A lysine stands at the edge of a strip of small and greasy side chains on the target, a CsbD-like protein from Comamonadaceae. The binder, a 94-residue minibinder, starts with two helices laid along that strip. All structures here are modelled, and every effect on binding is a computer's judgement of the modelled interface, not a measurement.

Target: MNKHQITGAVKNLAGKVQQEAGKLVGNKAQEAKGIHKQVAGKAEKRLGDAKETAKDAKDALKEAELQR

Starting binder: EEDILKRFQKLNDALDEVLHEADDFIDSNNDDDDDDDDIFDEILEEIAEAIKSMEEALKIVKKKFPGRPGVAKKLQKRLKKEKKKFKKFIKKRS

In silico complex, binder last:
């Protein structure tokens, strides 16, 4: 896991907590903030996933060159 | 009413998952990474805000069910356990 993957996962889960807490208290603003945080967390995790994939592809290319 | 208890239980489960994933991240990185301070601070803020939101929700549950103090006590006890886990998480870092 890279930093974006873990930070995104934590934001997504914390956003779920905030969304459900807002539903319990009837605070639609807090519910909306929780949904927004979930979206932000998912986007950040996807960024981390993309960075890891690009790094893996770069490492594979370097290793193939060394084996020539 | 029972829905509220189920929803509060779901909130506790989500908080446990957040704490578990944060612990796994800290254990995986050890002390070799200097960049951890910024990420650790962000994780702390997110977990602290989640706990604060649950405390606010518990206050509303106490208002909605004033004749059922046993329910409020059970929810408070579970939230106290989560806060204790969070304090242990902070100590792992120090």
């Amino acid at each position: 896991m890279n930093k974006h993957q873990i930070t995104g996962a934590v934001k997504n889960l914390a956003g779920k907590v905030q969304q459900e807490a807002g539903k319990l208290v009837g605070n639609k603003a807090q519910e909306a903030k929780g949904i927004h945080k979930q979206v932000a967390g998912k986007a950040e995790k996807r960024l981390g996933d993309a960075k890891e994939t690009a790094k893996d592809a770069k490492d594979a290319l370097k290793e193939a060159e060394l084996q020539r | 009413e029972e829905d509220i208890l189920k929803r509060f239980q779901k909130l506790n489960d989500a908080l446990d998952e957040v704490l578990h994933e944060a612990d796994d991240f800290i254990d995986s990185n050890n002390d070799d990474d200097d960049d951890d301070d910024d990420i650790f601070d962000e994780i702390l803020e997110e977990i602290a805000e989640a706990i604060k939101s649950m405390e606010e929700a518990l206050k509303i549950v106490k208002k909605k069910f004033p004749g059922r103090p046993g329910v409020a006590k059970k929810l408070q006890k579970r939230l106290k356990k989560e806060k204790k886990k969070f304090k242990k998480f902070i100590k792992k870092r120090s």

That lysine is target K11. Mutations are always in the binder, and each design is made from and compared with the template, the best design so far.

## Shorter acids

What does D3A+E46D+E49D do? Binder E46 and E49 form salt bridges with target K37, E46 also touches V10 and K11, and D3 has no steady contact. Predicted binding is about unchanged. Both aspartates still reach K37, so the shorter acids appear sufficient.

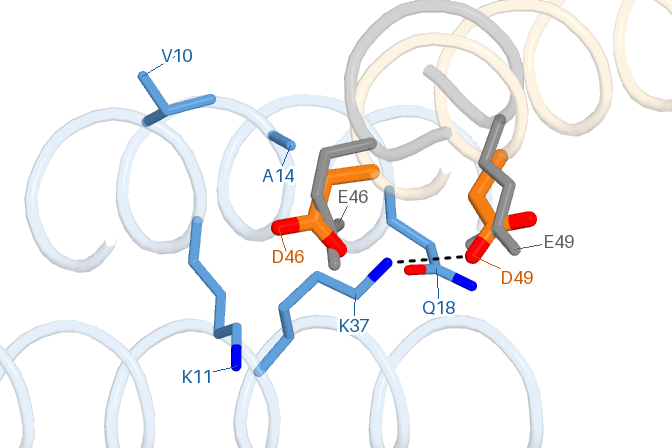
E46D and E49D near target K11 and K37, with old side chains gray, new ones orange and target residues blue. The close-ups each come from a single predicted structure, whose polar contacts are dashed; the discussion ignores those that don't recur across predictions.

## Conservative swaps

How does I4M+V18I+E49D fare, when I4 rests on target L24, V18 on L13, and E49 pairs with K37? It is predicted to bind much as before. The old contacts survive, and I18 adds target A9 and V10 without evident benefit.

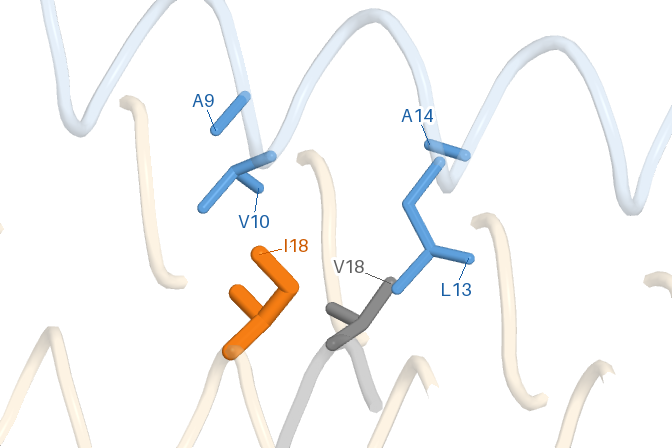
V18I beside target A9, V10 and L13.

## Aromatics on helix 2

And E21L+A57Y+I60W? E21 grazes target I6, A9 and L13, A57 touches A21, and I60 touches V25. Predicted binding holds level. Y57 meets target L24 and W60 keeps V25, but binder I4 and E17 lose their contacts, perhaps cancelling any gain.

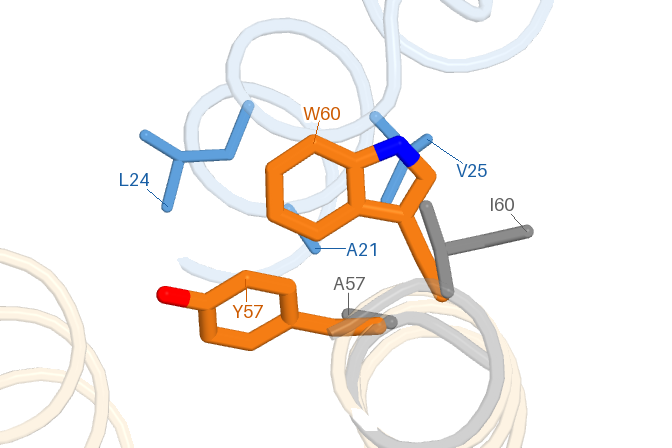
A57Y and I60W near target A21, L24 and V25.

## An amide and a ring

What follows from V18I+E42Q+E56F? V18 touches target L13, and E56 skims Q30. E42 lies on target T7, bridges to K11 and sits near the like-charged E44. No real change in binding is predicted. I18 again broadens its contacts, and F56 finds target V25. Q42 keeps T7, and losing the salt bridge may be offset by shedding the repulsion.

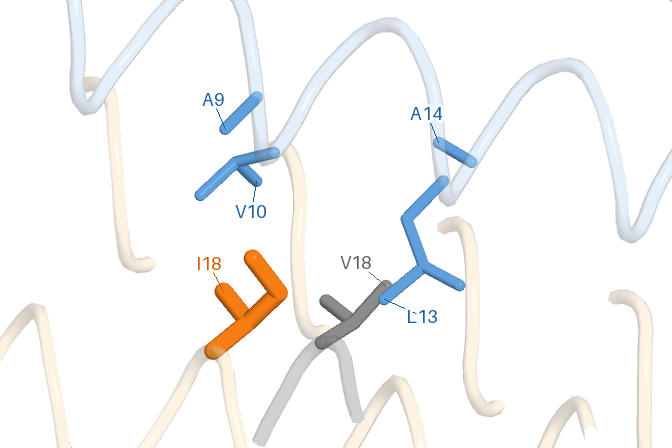
V18I with target A9, V10 and L13.

## Two glutamates and a proline

What about E21L+E46D+P66A? E21 grazes target I6, A9 and L13, E46 contacts V10, K11 and K37, and P66 sits in a loop without steady contact. This design is predicted to bind more tightly and becomes the template. D46 now bridges both target K11 and K37, a plausible gain, while L21 makes only glancing contact and A66 nothing steady. E21L and E46D each appeared in neutral designs, so neither earns sole credit.

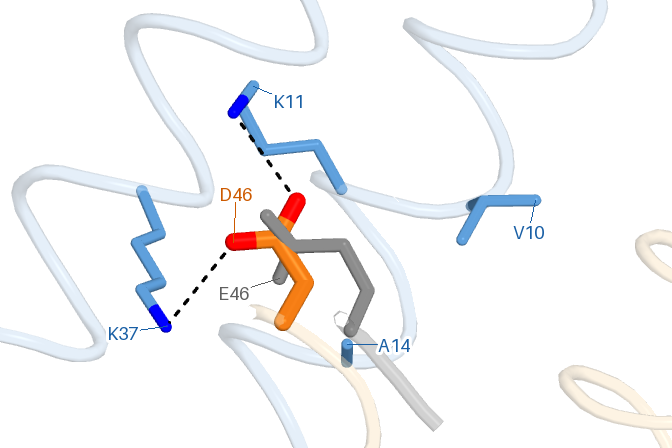
E46D near target K11 and K37.

## Rearranged charges

How does L15E+E17K+E42D compare? L15 brushes target V17, E17 touches L13, and E42 pairs with K11. The design is predicted to bind more weakly. E15 still only brushes the target, K17 and D42 make no steady contact, and binder D46 loses its bridge to target K11. Leaving that lysine unpaired may be part of the cost.

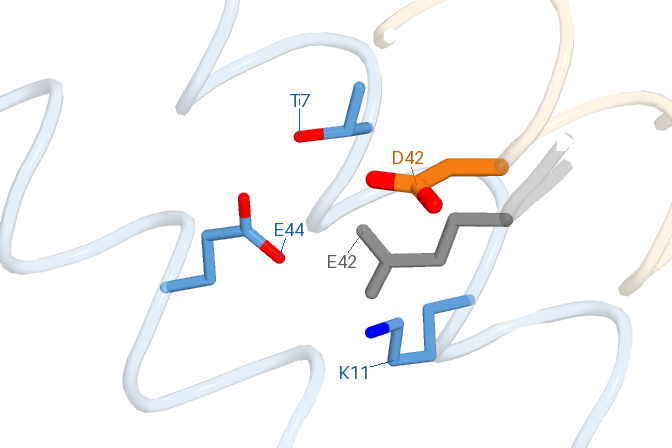
E42D near target T7, K11 and E44.

## Branched residues on helix 1

Does R7T+V18I matter, given that R7 lies against target L24 and V18 against L13? Predicted binding hardly moves. T7 merely skims target E20, while I18 touches V10, L13 and A14. The arginine's contact looks dispensable in this combination.

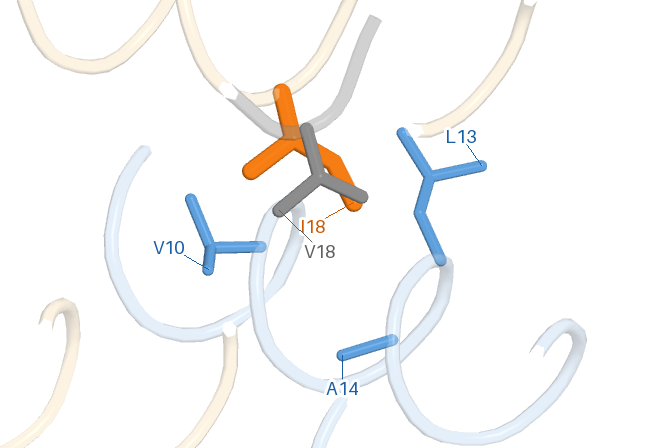
V18I beside target V10, L13 and A14.

## Along helix 2

What comes of M54Y+A57L+I60E? M54 sits on target V17, A57 on A21 and L24, and I60 on V25. The binder is predicted to hold more weakly. The model finds no reliable placement for it, so new contacts cannot be read. Crowding, or a charge facing a greasy patch, are only guesses.

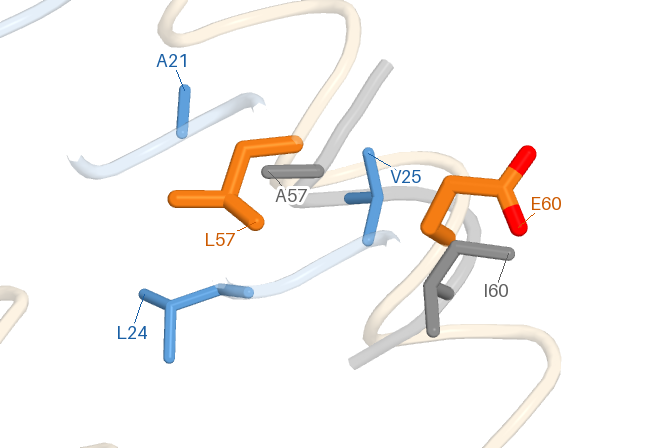
A57L and I60E with target A21, L24 and V25.

## Resized hydrophobics

What happens with L11F+I39T+I43V? Binder L11 touches target E20 and A21, I39 touches K3, and I43 touches V10. This design is predicted to bind more weakly. F11 trades target A21 for V17, and both T39 and V43 add T7. However, binder D46 loses its bridge to target K11 and A57 leaves L24, suggesting a disturbed fit.

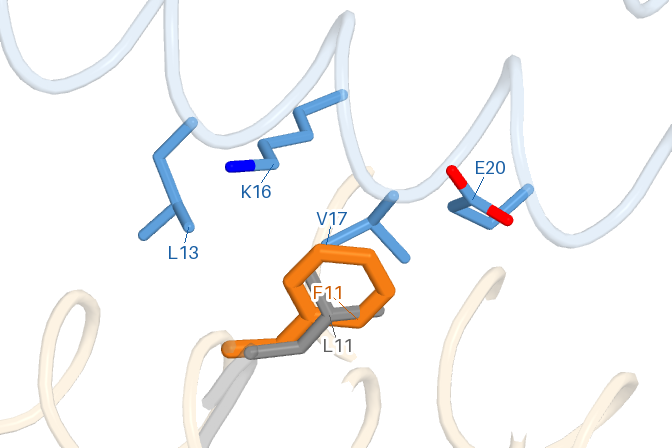
L11F near target V17 and E20, with the old binder laid onto the new pose.

## An isomer and a glutamine

Where does L11I+A57Q lead? L11 contacts target E20 and A21, and A57 contacts A21 and L24. Weaker binding is predicted. I11 touches target V17 and E20, and Q57 touches A21 and V25. Binder E49 gains a hydrogen bond to target Q18, but D46 again loses its bridge to K11. A polar amide may suit this greasy patch poorly.

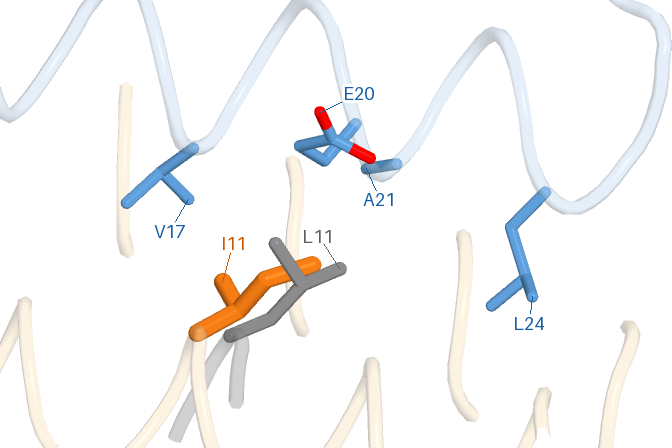
L11I among target V17, E20, A21 and L24.

## The middle of the interface

What does L11Q+D46E+A50L bring? L11 rests on target E20 and A21, D46 bridges K11 and K37, and A50 lies on A14 and V17. The result is predicted to bind more weakly. Q11 touches target V17 and E20, L50 keeps the alanine's partners, and E46 bridges only K37. Binder I43 and S53 lose contacts, so the bulkier leucine may be nudging helix 2 away.

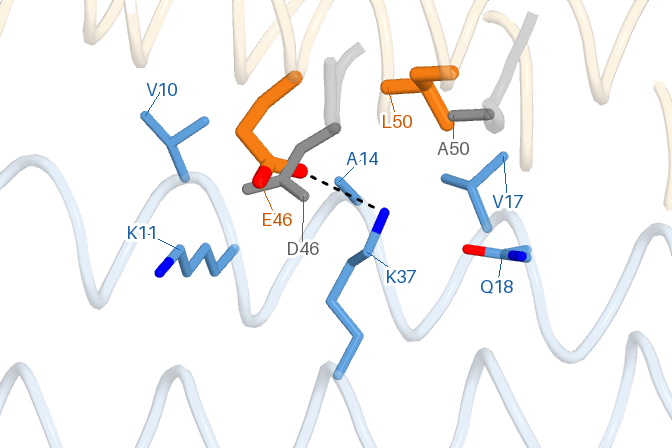
D46E and A50L near target K11, A14, V17 and K37.

## Near the target's N-terminus

How about S28K+I39L+S53A? S28 has no steady contact, I39 touches target K3, and S53 touches Q18 and hydrogen bonds to Q30. Tighter binding is predicted, and this becomes the template. K28 hydrogen bonds to the backbone of target M1 and lies on K3 and I6, while L39 covers K3, H4 and T7. A53 keeps Q18 without the hydrogen bond. A fuller grip on the target's N-terminal end is the likely gain.

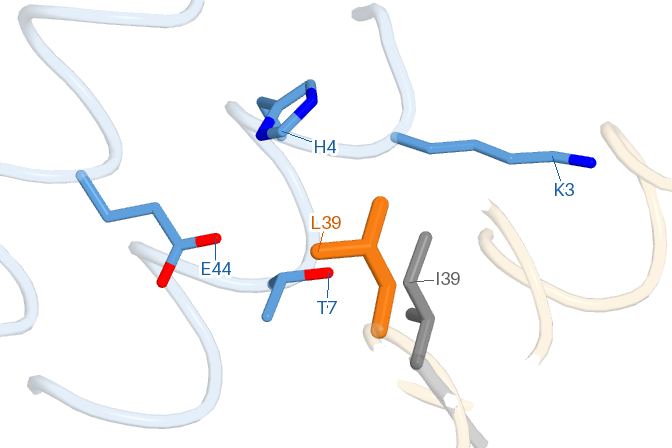
I39L beside target K3, H4 and T7.

## Isoleucine and threonine

What is the effect of L11I+I60T, with L11 on target E20 and A21 and I60 on V25? Predicted binding stays about even. I11 shifts to target V17 and E20, and T60 keeps V25. L11I seems tolerable, which points toward A57Q in the earlier pairing, although the template differed.

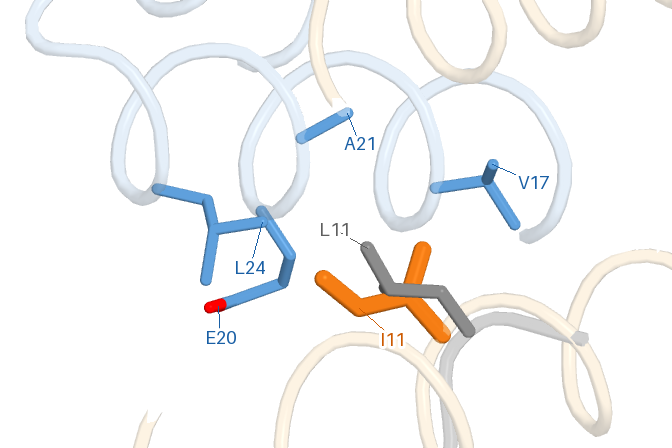
L11I near target V17, E20 and A21.

## A terminus and an alanine

What does E1S+A14L change? E1 has no steady contact, and binder A14 only skims target L13 and V17. The design is predicted to bind more tightly and takes over as the template. S1 remains unengaged, whereas L14 settles against target K16 and V17, and binder I47 gains V10. The leucine probably fills space that alanine left open, though it is not tested alone.

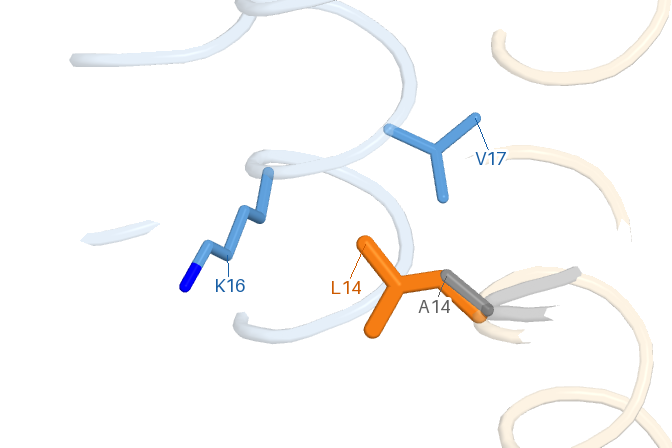
A14L with target K16 and V17.

## A valine and two rings

How does L11V+L21Y+E49W do? L11 touches target E20 and A21, L21 now touches A9 and L13, and E49 pairs with K37. It is predicted to bind far more weakly. V11 keeps its partners and Y21 keeps only target L13. W49 gives up the salt bridge for a patch including target A21, V25 and Q30. The binder shifts, K28 loses its bond to target M1, and R7 approaches the like-charged target K23. The rings may force this rearrangement.

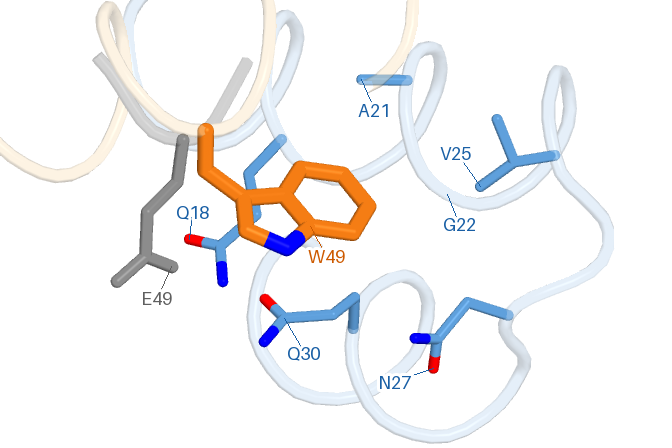
E49W near target A21, V25 and Q30, with the old binder laid onto the new pose.

## The far end of the strip

And I4M+L11I+I60T? I4 touches target L24, L11 touches E20 and A21, and I60 touches V25. Binding is predicted to be much the same. M4 and T60 keep their partners, and I11 meets target V17, E20 and L24. These positions seem to accept modest changes of shape.

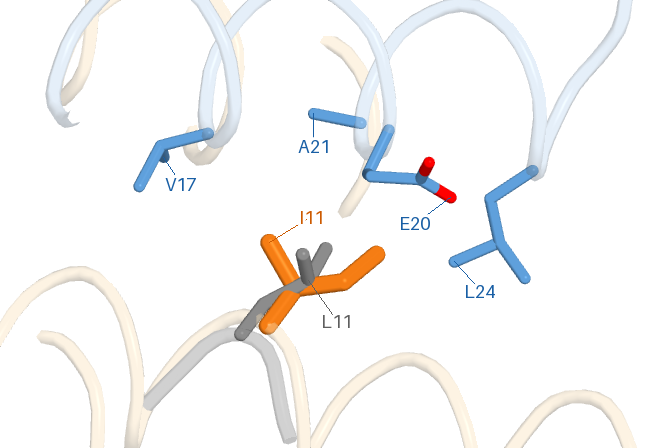
I11, from L11I, beside target V17, E20 and L24.

## Added bulk and an asparagine

What results from L15W+A22I+E42N? L15 brushes target V17, A22 brushes V10, and E42 contacts T7 and bridges K11. Much weaker binding is predicted. W15 still hardly reaches the target, I22 meets V10, and N42, like D42 earlier, loses all steady contact. Position 42 may need a longer side chain, but the contacts do not explain so large a drop.

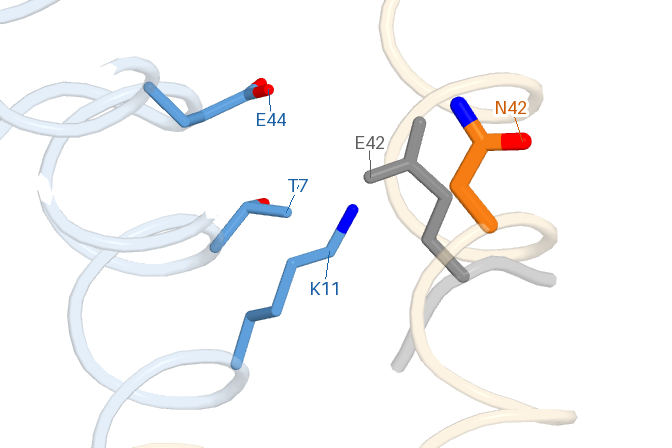
E42N near target T7, K11 and E44.

## What the target wants

The best design carries E1S+A14L+E21L+S28K+I39L+E46D+S53A+P66A. It is predicted to bind far more tightly than the start, with a confidently modelled interface.

Its sequence: SEDILKRFQKLNDLLDEVLHLADDFIDKNNDDDDDDDDLFDEILEDIAEAIKAMEEALKIVKKKFAGRPGVAKKLQKRLKKEKKKFKKFIKKRS

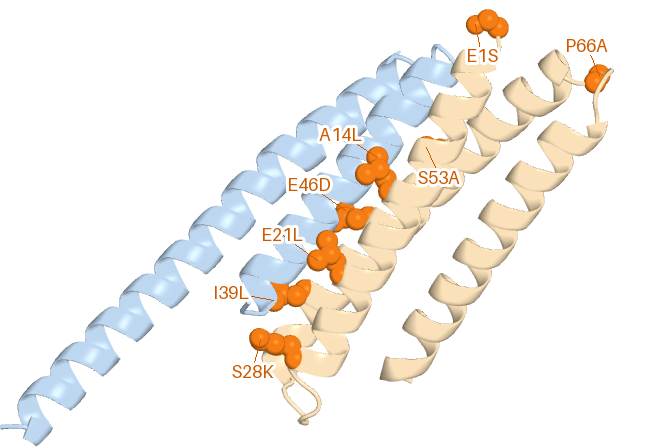
The whole final complex, with the target pale blue, the binder pale orange and side chains that differ from the start as orange spheres.

The predictions favor hydrophobic cover along the target strip from I6 to V25. Binder L11, L14, V18, L21 and F25 provide it on helix 1, joined by I43, I47 and M54 on helix 2, with alanines at 50, 53 and 57 allowing a close approach. At the target's N-terminal end, they favor binder K28 reaching the backbone and L39 lying across K3, H4 and T7.

The target's lysines call for acids: binder D36 for K3, E42 and D46 for K11, and D46 and E49 for K37. Binder positions 4, 7 and 18 tolerate the swaps tried, and 60 accepts threonine or tryptophan.

The predictions disfavor designs that shorten position 42, put a ring or polar residue at 11, replace the acid at 49 with tryptophan, or enlarge 50 or 54. Each of these came with other mutations, so the warnings are inferences.